# Antibody Fv design against a helix-turn-helix domain protein

Target, a helix-turn-helix domain protein: MKYNEILRKERKKRNIKVKDLAEVLNVKEDTYYKYEQGKNEPDLDTMIKLADYYNVSMDYISGRYEDKRNKDT

Starting Fv: VH: QVQLVQSGAEVKKPGSSVKVSCKASGYTFTRRLINWVRQAPGQGLEWMGRVYASVGYIDYAEKFKKRVTITADKSTSTAYMELSSLRSEDTAVYYCARVEGILLAPAYWGQGTLVTVSS VL: EIVLTQSPDFQSVTPKEKVTITCSANSALNIIYWYQQKPDQSPKLWVHGKKPADSGVPSRFSGSGSGTDFTLTINSLEAEDAATYYCHHDYKSQATFGGGTKVEIK

In silico complex, binder last:
């Protein structure tokens, strides 16, 4: 699963509005939508903030999660 | 309970270095940003930088970039801030502060560490 | 680099009156955070954008503004509100604080 699909999944799973997420990330809603569409990659700062926001590992949210041995503990 | 416990007060001579520790408990240390902020007596808050421990990501404020080293030890859940080439104007209380994810802002603060630089 | 300029530096205000503190940014921002700090204490996250940061923050506190100009309002000042207030912003890889506004009871 690619990073953009993970971002969409985690936001929808939590019933979070793009408006609210874009606000705390200090980006425009259109910019955030492009992250979920895979049209623009978030920079590392933004990906870290998203991992913090969702309380998930960077390996998972970046799409690098390959198996349970790579889980952040 | 989320808790950040900092190392004790220090008295330093000009030109030396200080390393302040911030031990975290009550949450997954590697999944949260920790900021370093200082406050000189009677002065405002100054952001110094931050660390994200799981990948060793570090941001430094431009003012401090040449003198500050921020690190984290995942095995002890401890963040460190080291300030070198100390001057009298570096006398301040140094805070660590954990970001609260849904606010993306420092919400849990350590008790502060007073560093006094005197000749 | 984002610079936050607070005004005024100091206010002495009669209890029950309205307090207004401003924070001006040199670039347009989506959101501003406000911190309260009492003497010899760590700062506390107080207002997140427009609303109190948690249930422990009295509803008399609110934020307003957009773009470059933001305001913290205390609708009816109470004695326990005497403190220094800082605005704060995190943009990309940099964060910053305003210079602070000290509020005292007249």

The site spans helical residues A22 to L25, L44 to Y53 and M58, with loops at N26–V27 and N55–S57. Binder residues carry HC or LC, for heavy or light chain, and are numbered sequentially along each chain; unprefixed residues are the target's. Nothing here has been made or assayed, so all structures and binding effects are predictions. Each round is compared with the parent, the best design so far.

## CDR-H3, CDR-H1 and the light-chain edge

Round 1. Carrying HC L104D, the modelled complex appears far less stable than the parent. This CDR-H3 leucine nestles against V24, K49 and Y53, whereas the aspartate variant cannot be placed reliably. A charge probably suits this largely nonpolar pocket poorly, even beside K49.

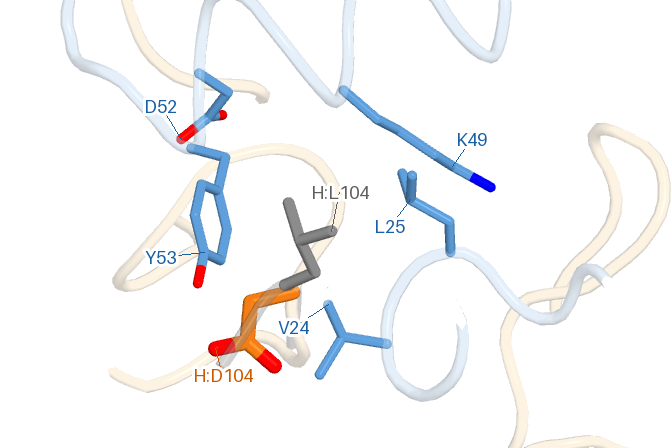
HC L104D overlaid on the parent's pose near V24, K49 and Y53, with the old side chain gray, the new one orange and target residues blue. These views use one predicted model apiece and draw its polar contacts as dashes; the text counts only contacts that most of the models share.

Round 2. With HC R31L, the binder is predicted to hold the target as before. The CDR-H1 arginine lies against N55 and V56 and hydrogen-bonds to the N55 backbone. Leucine loses that bond but also reaches S57, perhaps an even trade.

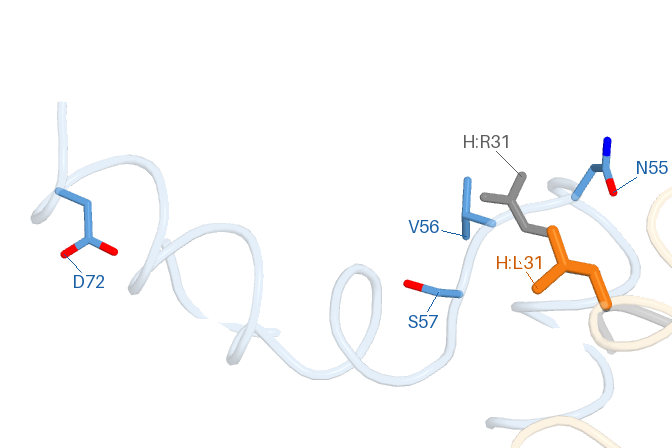
HC R31L beside N55, V56 and S57.

Round 3. For LC L29F, we'd expect binding on par with the parent's. Both side chains only graze N26 from CDR-L1, so the ring apparently adds little. HC I102 gains contact with Y53, without evident benefit.

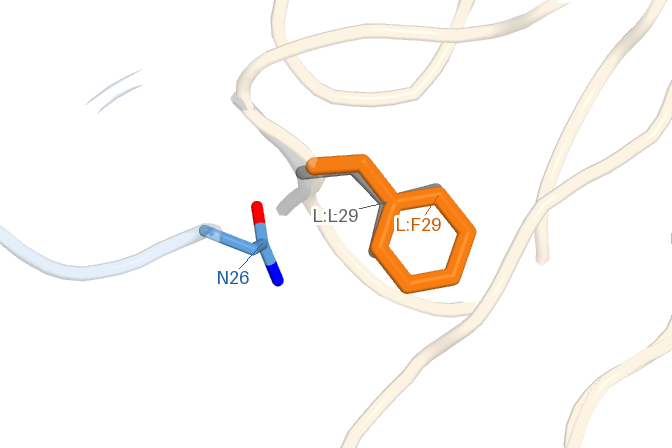
LC L29F near N26.

Round 4. HC R32S has lower predicted affinity than the parent. The CDR-H1 arginine forms a salt bridge with D52, hydrogen-bonds to its backbone and touches N55. The serine variant has no dependable pose, plausibly because it lacks both charge and reach.

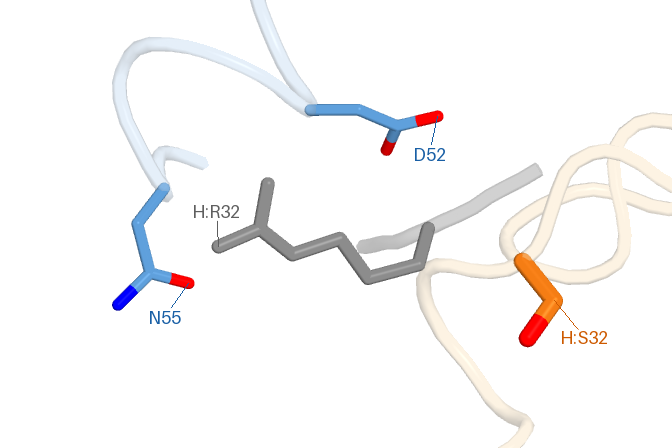
HC R32S near D52 and N55.

Round 5. Carrying LC I31Q, the modelled complex appears as stable as the parent. Glutamine keeps the CDR-L1 isoleucine's contact with E23 and hydrogen-bonds to the E23 backbone, while its own main chain bonds to N26. LC N30 loses contact with E23, however, and the new bonds may merely replace bonds to water.

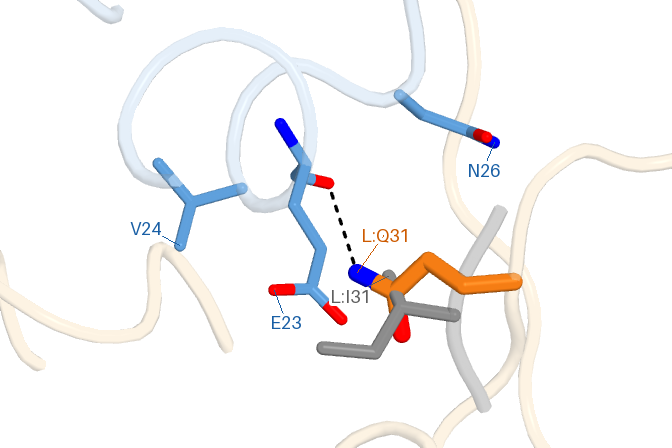
LC I31Q beside E23, V24 and N26.

Round 6. Once LC D90N is introduced, the binder is predicted to bind more tightly, and this becomes the parent. In CDR-L3, a salt bridge with K49 gives way to a main-chain hydrogen bond to the same lysine, and LC I31 gains contact with V24. A neutral amide may cost less to shield from water than a carboxylate, outweighing the lost pairing.

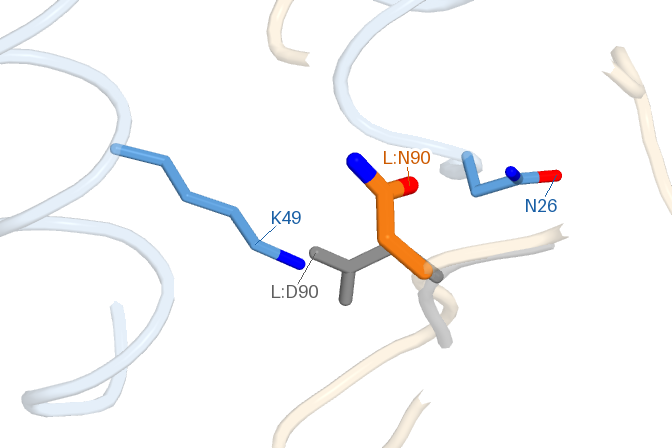
LC D90N beside N26 and K49.

## The L44–D52 helix and neighboring V24

Round 7. For HC Y57L, we'd expect weaker binding than the parent's. The CDR-H2 tyrosine spans L44, D45 and I48, while leucine meets only L44 and I48. A like-charge approach between HC D59 and D45 disappears, but the ring's broader coverage seems to matter more.

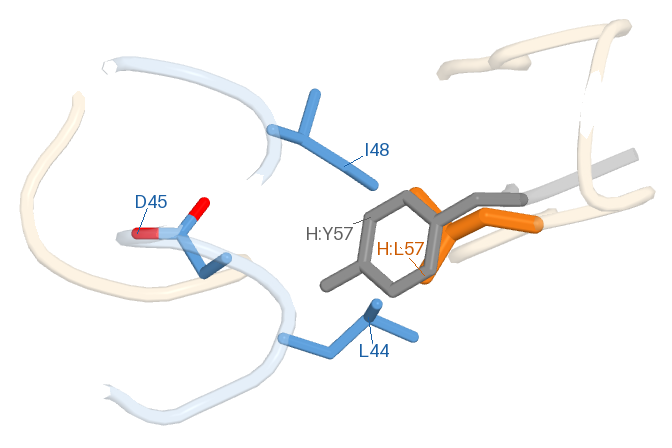
HC Y57L against L44, D45 and I48.

Round 8. HC R31L together with HC L33S has lower predicted affinity. HC L31 again lies along N55 to S57, giving up the N55 hydrogen bond and a salt bridge the arginine makes with D72 in this parent. HC S33 adds a hydrogen bond to D52 but abandons the leucine's contact with I48, and HC R32 loses its salt bridge. Since HC R31L was neutral earlier, serine is the likelier cause, though it is not tested alone.

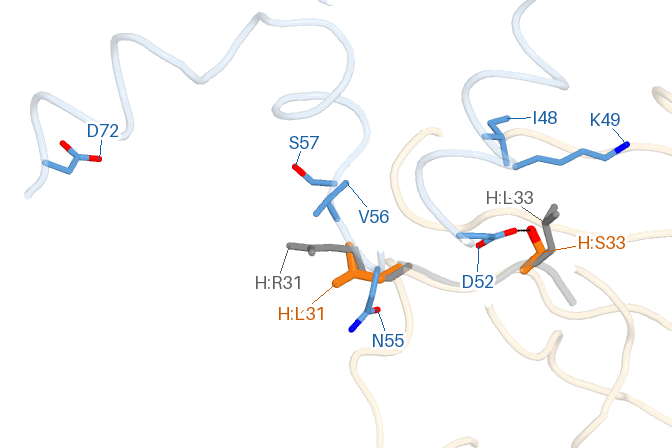
HC R31L and HC L33S near I48, D52 and N55 to S57.

Round 9. Carrying HC L33R, the modelled complex appears less stable than the parent. This CDR-H1 arginine keeps contact with I48 and forms salt bridges with D45 and D52, but HC R50 and HC R32 lose theirs to those same acids. The added charge seems to compete with existing partners.

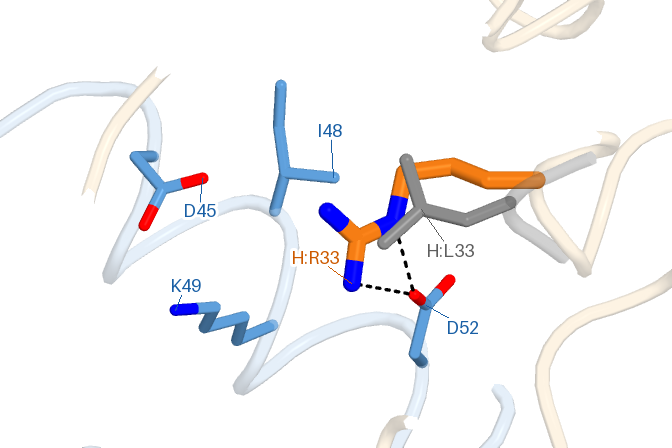
HC L33R among D45, I48, K49 and D52.

Round 10. With LC Y33P, the binder is predicted to bind more loosely. The tyrosine only brushes V24, and proline makes no lasting contact. So small a change hardly explains the result; proline may disturb the strand at the end of CDR-L1.

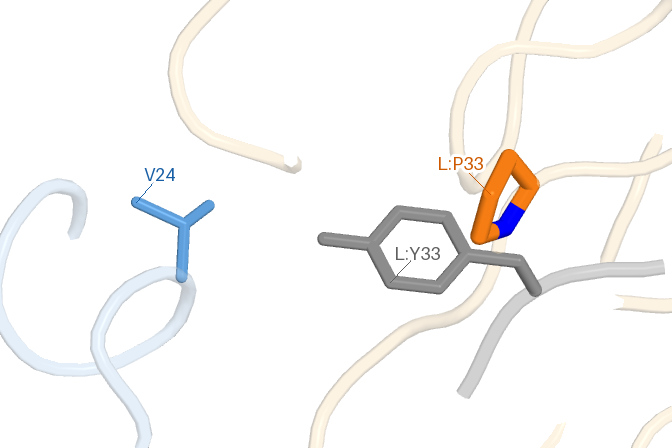
LC Y33P near V24.

Round 11. For HC Y57V, we'd expect much weaker binding than the parent's. No reliable pose emerges to replace the tyrosine's fit over L44, D45 and I48. Valine is shorter than leucine and fares worse, suggesting that this position needs reach as well as hydrophobicity.

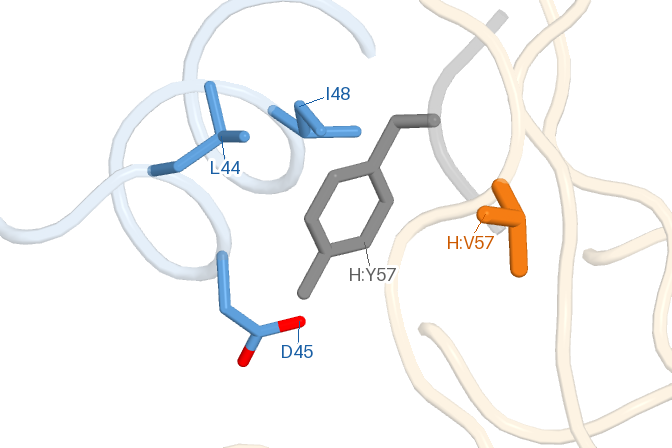
HC Y57V near L44, D45 and I48.

Round 12. HC R32K has higher predicted affinity and becomes the parent. Lysine keeps the salt bridge and backbone hydrogen bond to D52 and lets go of N55, while HC V99 in CDR-H3 gains contact with D52. Unlike serine it preserves the charge, and its slimmer tip may allow a closer fit.

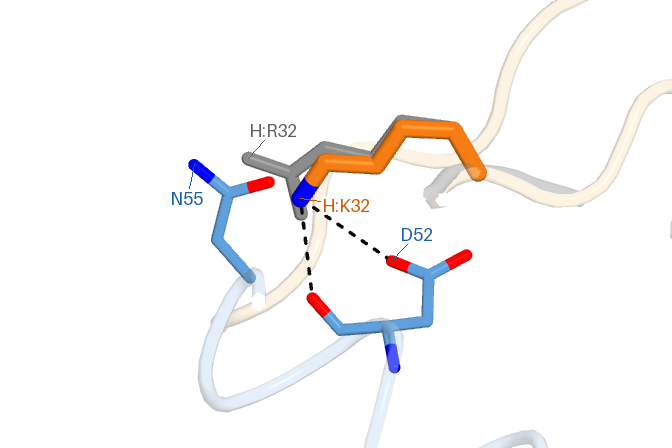
HC R32K beside D52 and N55.

## The I48–M58 patch and Y53

Round 13. Carrying HC V55S, the modelled complex appears far less stable than the parent. The CDR-H2 valine rests on M58, whereas serine merely skims I48 and M58, and HC T30 and HC R31 lose polar links to D72. A small hydroxyl probably covers this nonpolar patch poorly.

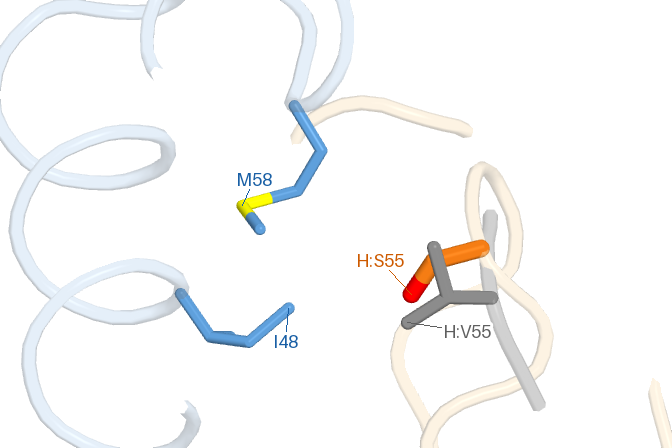
HC V55S near I48 and M58.

Round 14. With HC Y52M, the binder is predicted to bind much more loosely. The CDR-H2 tyrosine lies across I48 and M58. Methionine keeps I48 but trades M58 for D52, and HC V99 loses its own D52 contact. A flexible chain seems a poor substitute for a flat ring here.

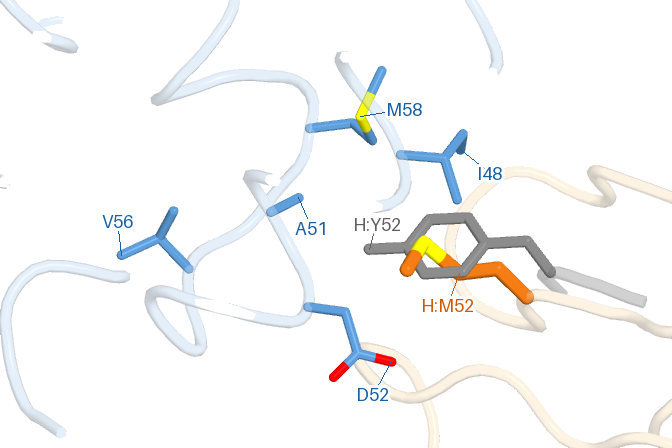
HC Y52M among I48, D52 and M58.

Round 15. For HC Y52V, we'd expect far weaker binding than the parent's. Valine scarcely reaches I48 and misses M58, and HC V99 again parts from D52. Both aliphatic replacements lose M58, suggesting that spanning the patch is what counts.

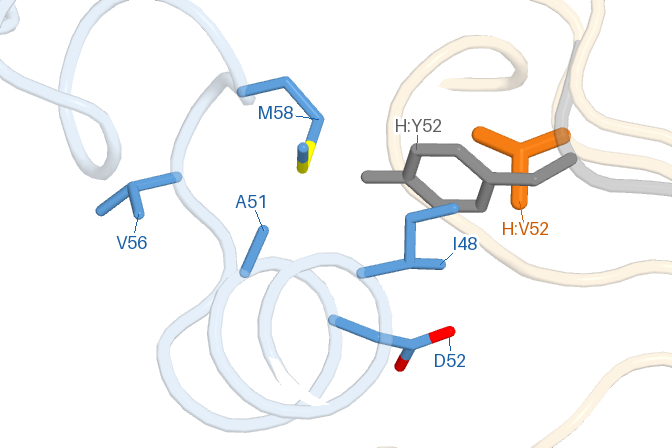
HC Y52V among I48, D52 and M58.

Round 16. HC I102P has higher predicted affinity and becomes the parent. The isoleucine leans on Y53, while proline only grazes V24 and Y53. HC K32 settles against D52 and N55, and HC T30 loses its hydrogen bond to D72. Direct contact does not explain the gain; proline may hold CDR-H3 in a favorable shape.

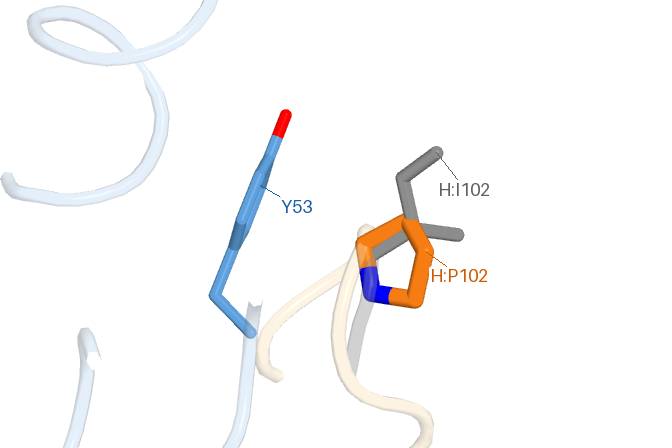
HC I102P near Y53.

Round 17. Carrying HC Y52F and HC S54G, the modelled complex appears more stable, and this becomes the parent. Phenylalanine keeps the ring across I48 and M58, while glycine gives up the serine's faint contact with M58. Shedding a hydroxyl beside nonpolar residues could help, as could a more relaxed CDR-H2 turn, but the two mutations cannot be credited separately.

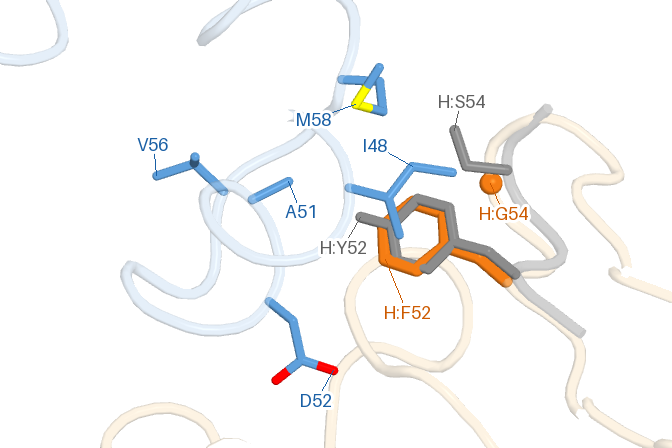
HC Y52F and HC S54G near I48, V56 and M58.

## The N26 loop

Round 18. With LC N30G, the binder is predicted to bind far more loosely. The CDR-L1 asparagine lies against E23 and N26 and hydrogen-bonds to the V27 backbone. Glycine retains only the main-chain bond to N26, and a new one from LC I31 does not compensate. The amide probably anchors this edge of the interface.

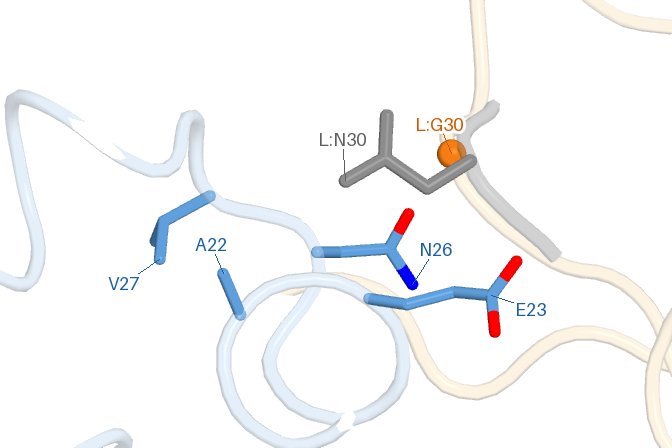
LC N30G beside E23, N26 and V27.

## The whole interface

The best design is the round 17 variant, carrying HC R32K, HC Y52F, HC S54G, HC I102P and LC D90N. It has a confidently modelled interface and is predicted to bind far better than the start.

Final Fv: VH: QVQLVQSGAEVKKPGSSVKVSCKASGYTFTRKLINWVRQAPGQGLEWMGRVFAGVGYIDYAEKFKKRVTITADKSTSTAYMELSSLRSEDTAVYYCARVEGPLLAPAYWGQGTLVTVSS VL: EIVLTQSPDFQSVTPKEKVTITCSANSALNIIYWYQQKPDQSPKLWVHGKKPADSGVPSRFSGSGSGTDFTLTINSLEAEDAATYYCHHNYKSQATFGGGTKVEIK

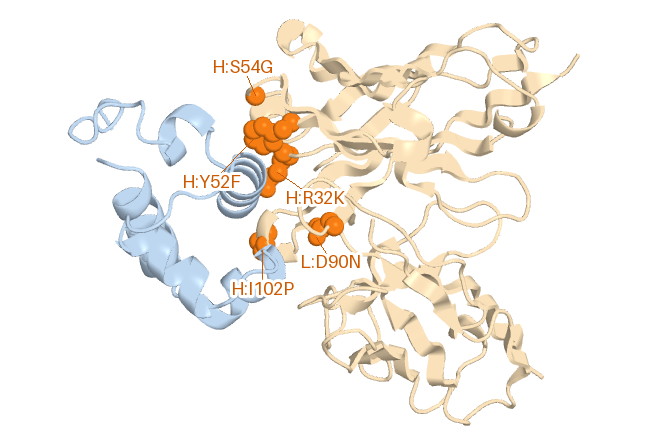
The final complex, with the target pale blue, the binder pale orange and side chains that differ from the start as orange spheres.

The predictions favor nonpolar cover over the target's helices: aromatic rings at HC 52 across I48 and M58 and at HC 57 over L44 and I48, valine at HC 55 on M58, leucine at HC 33 on I48, and leucine at HC 104 among V24, L25, K49 and Y53. Around that core they favor lysine at HC 32 for D52, asparagine at LC 30 for the N26–V27 loop, neutral asparagine at LC 90 beside K49, and proline at HC 102. HC 31, LC 29 and LC 31 tolerate the replacements tried.

They disfavor aliphatic substitutes for the rings, small polar or acidic residues in the core, an extra arginine competing for D45 and D52, loss of the HC 32 charge or LC 30 amide, and proline at LC 33.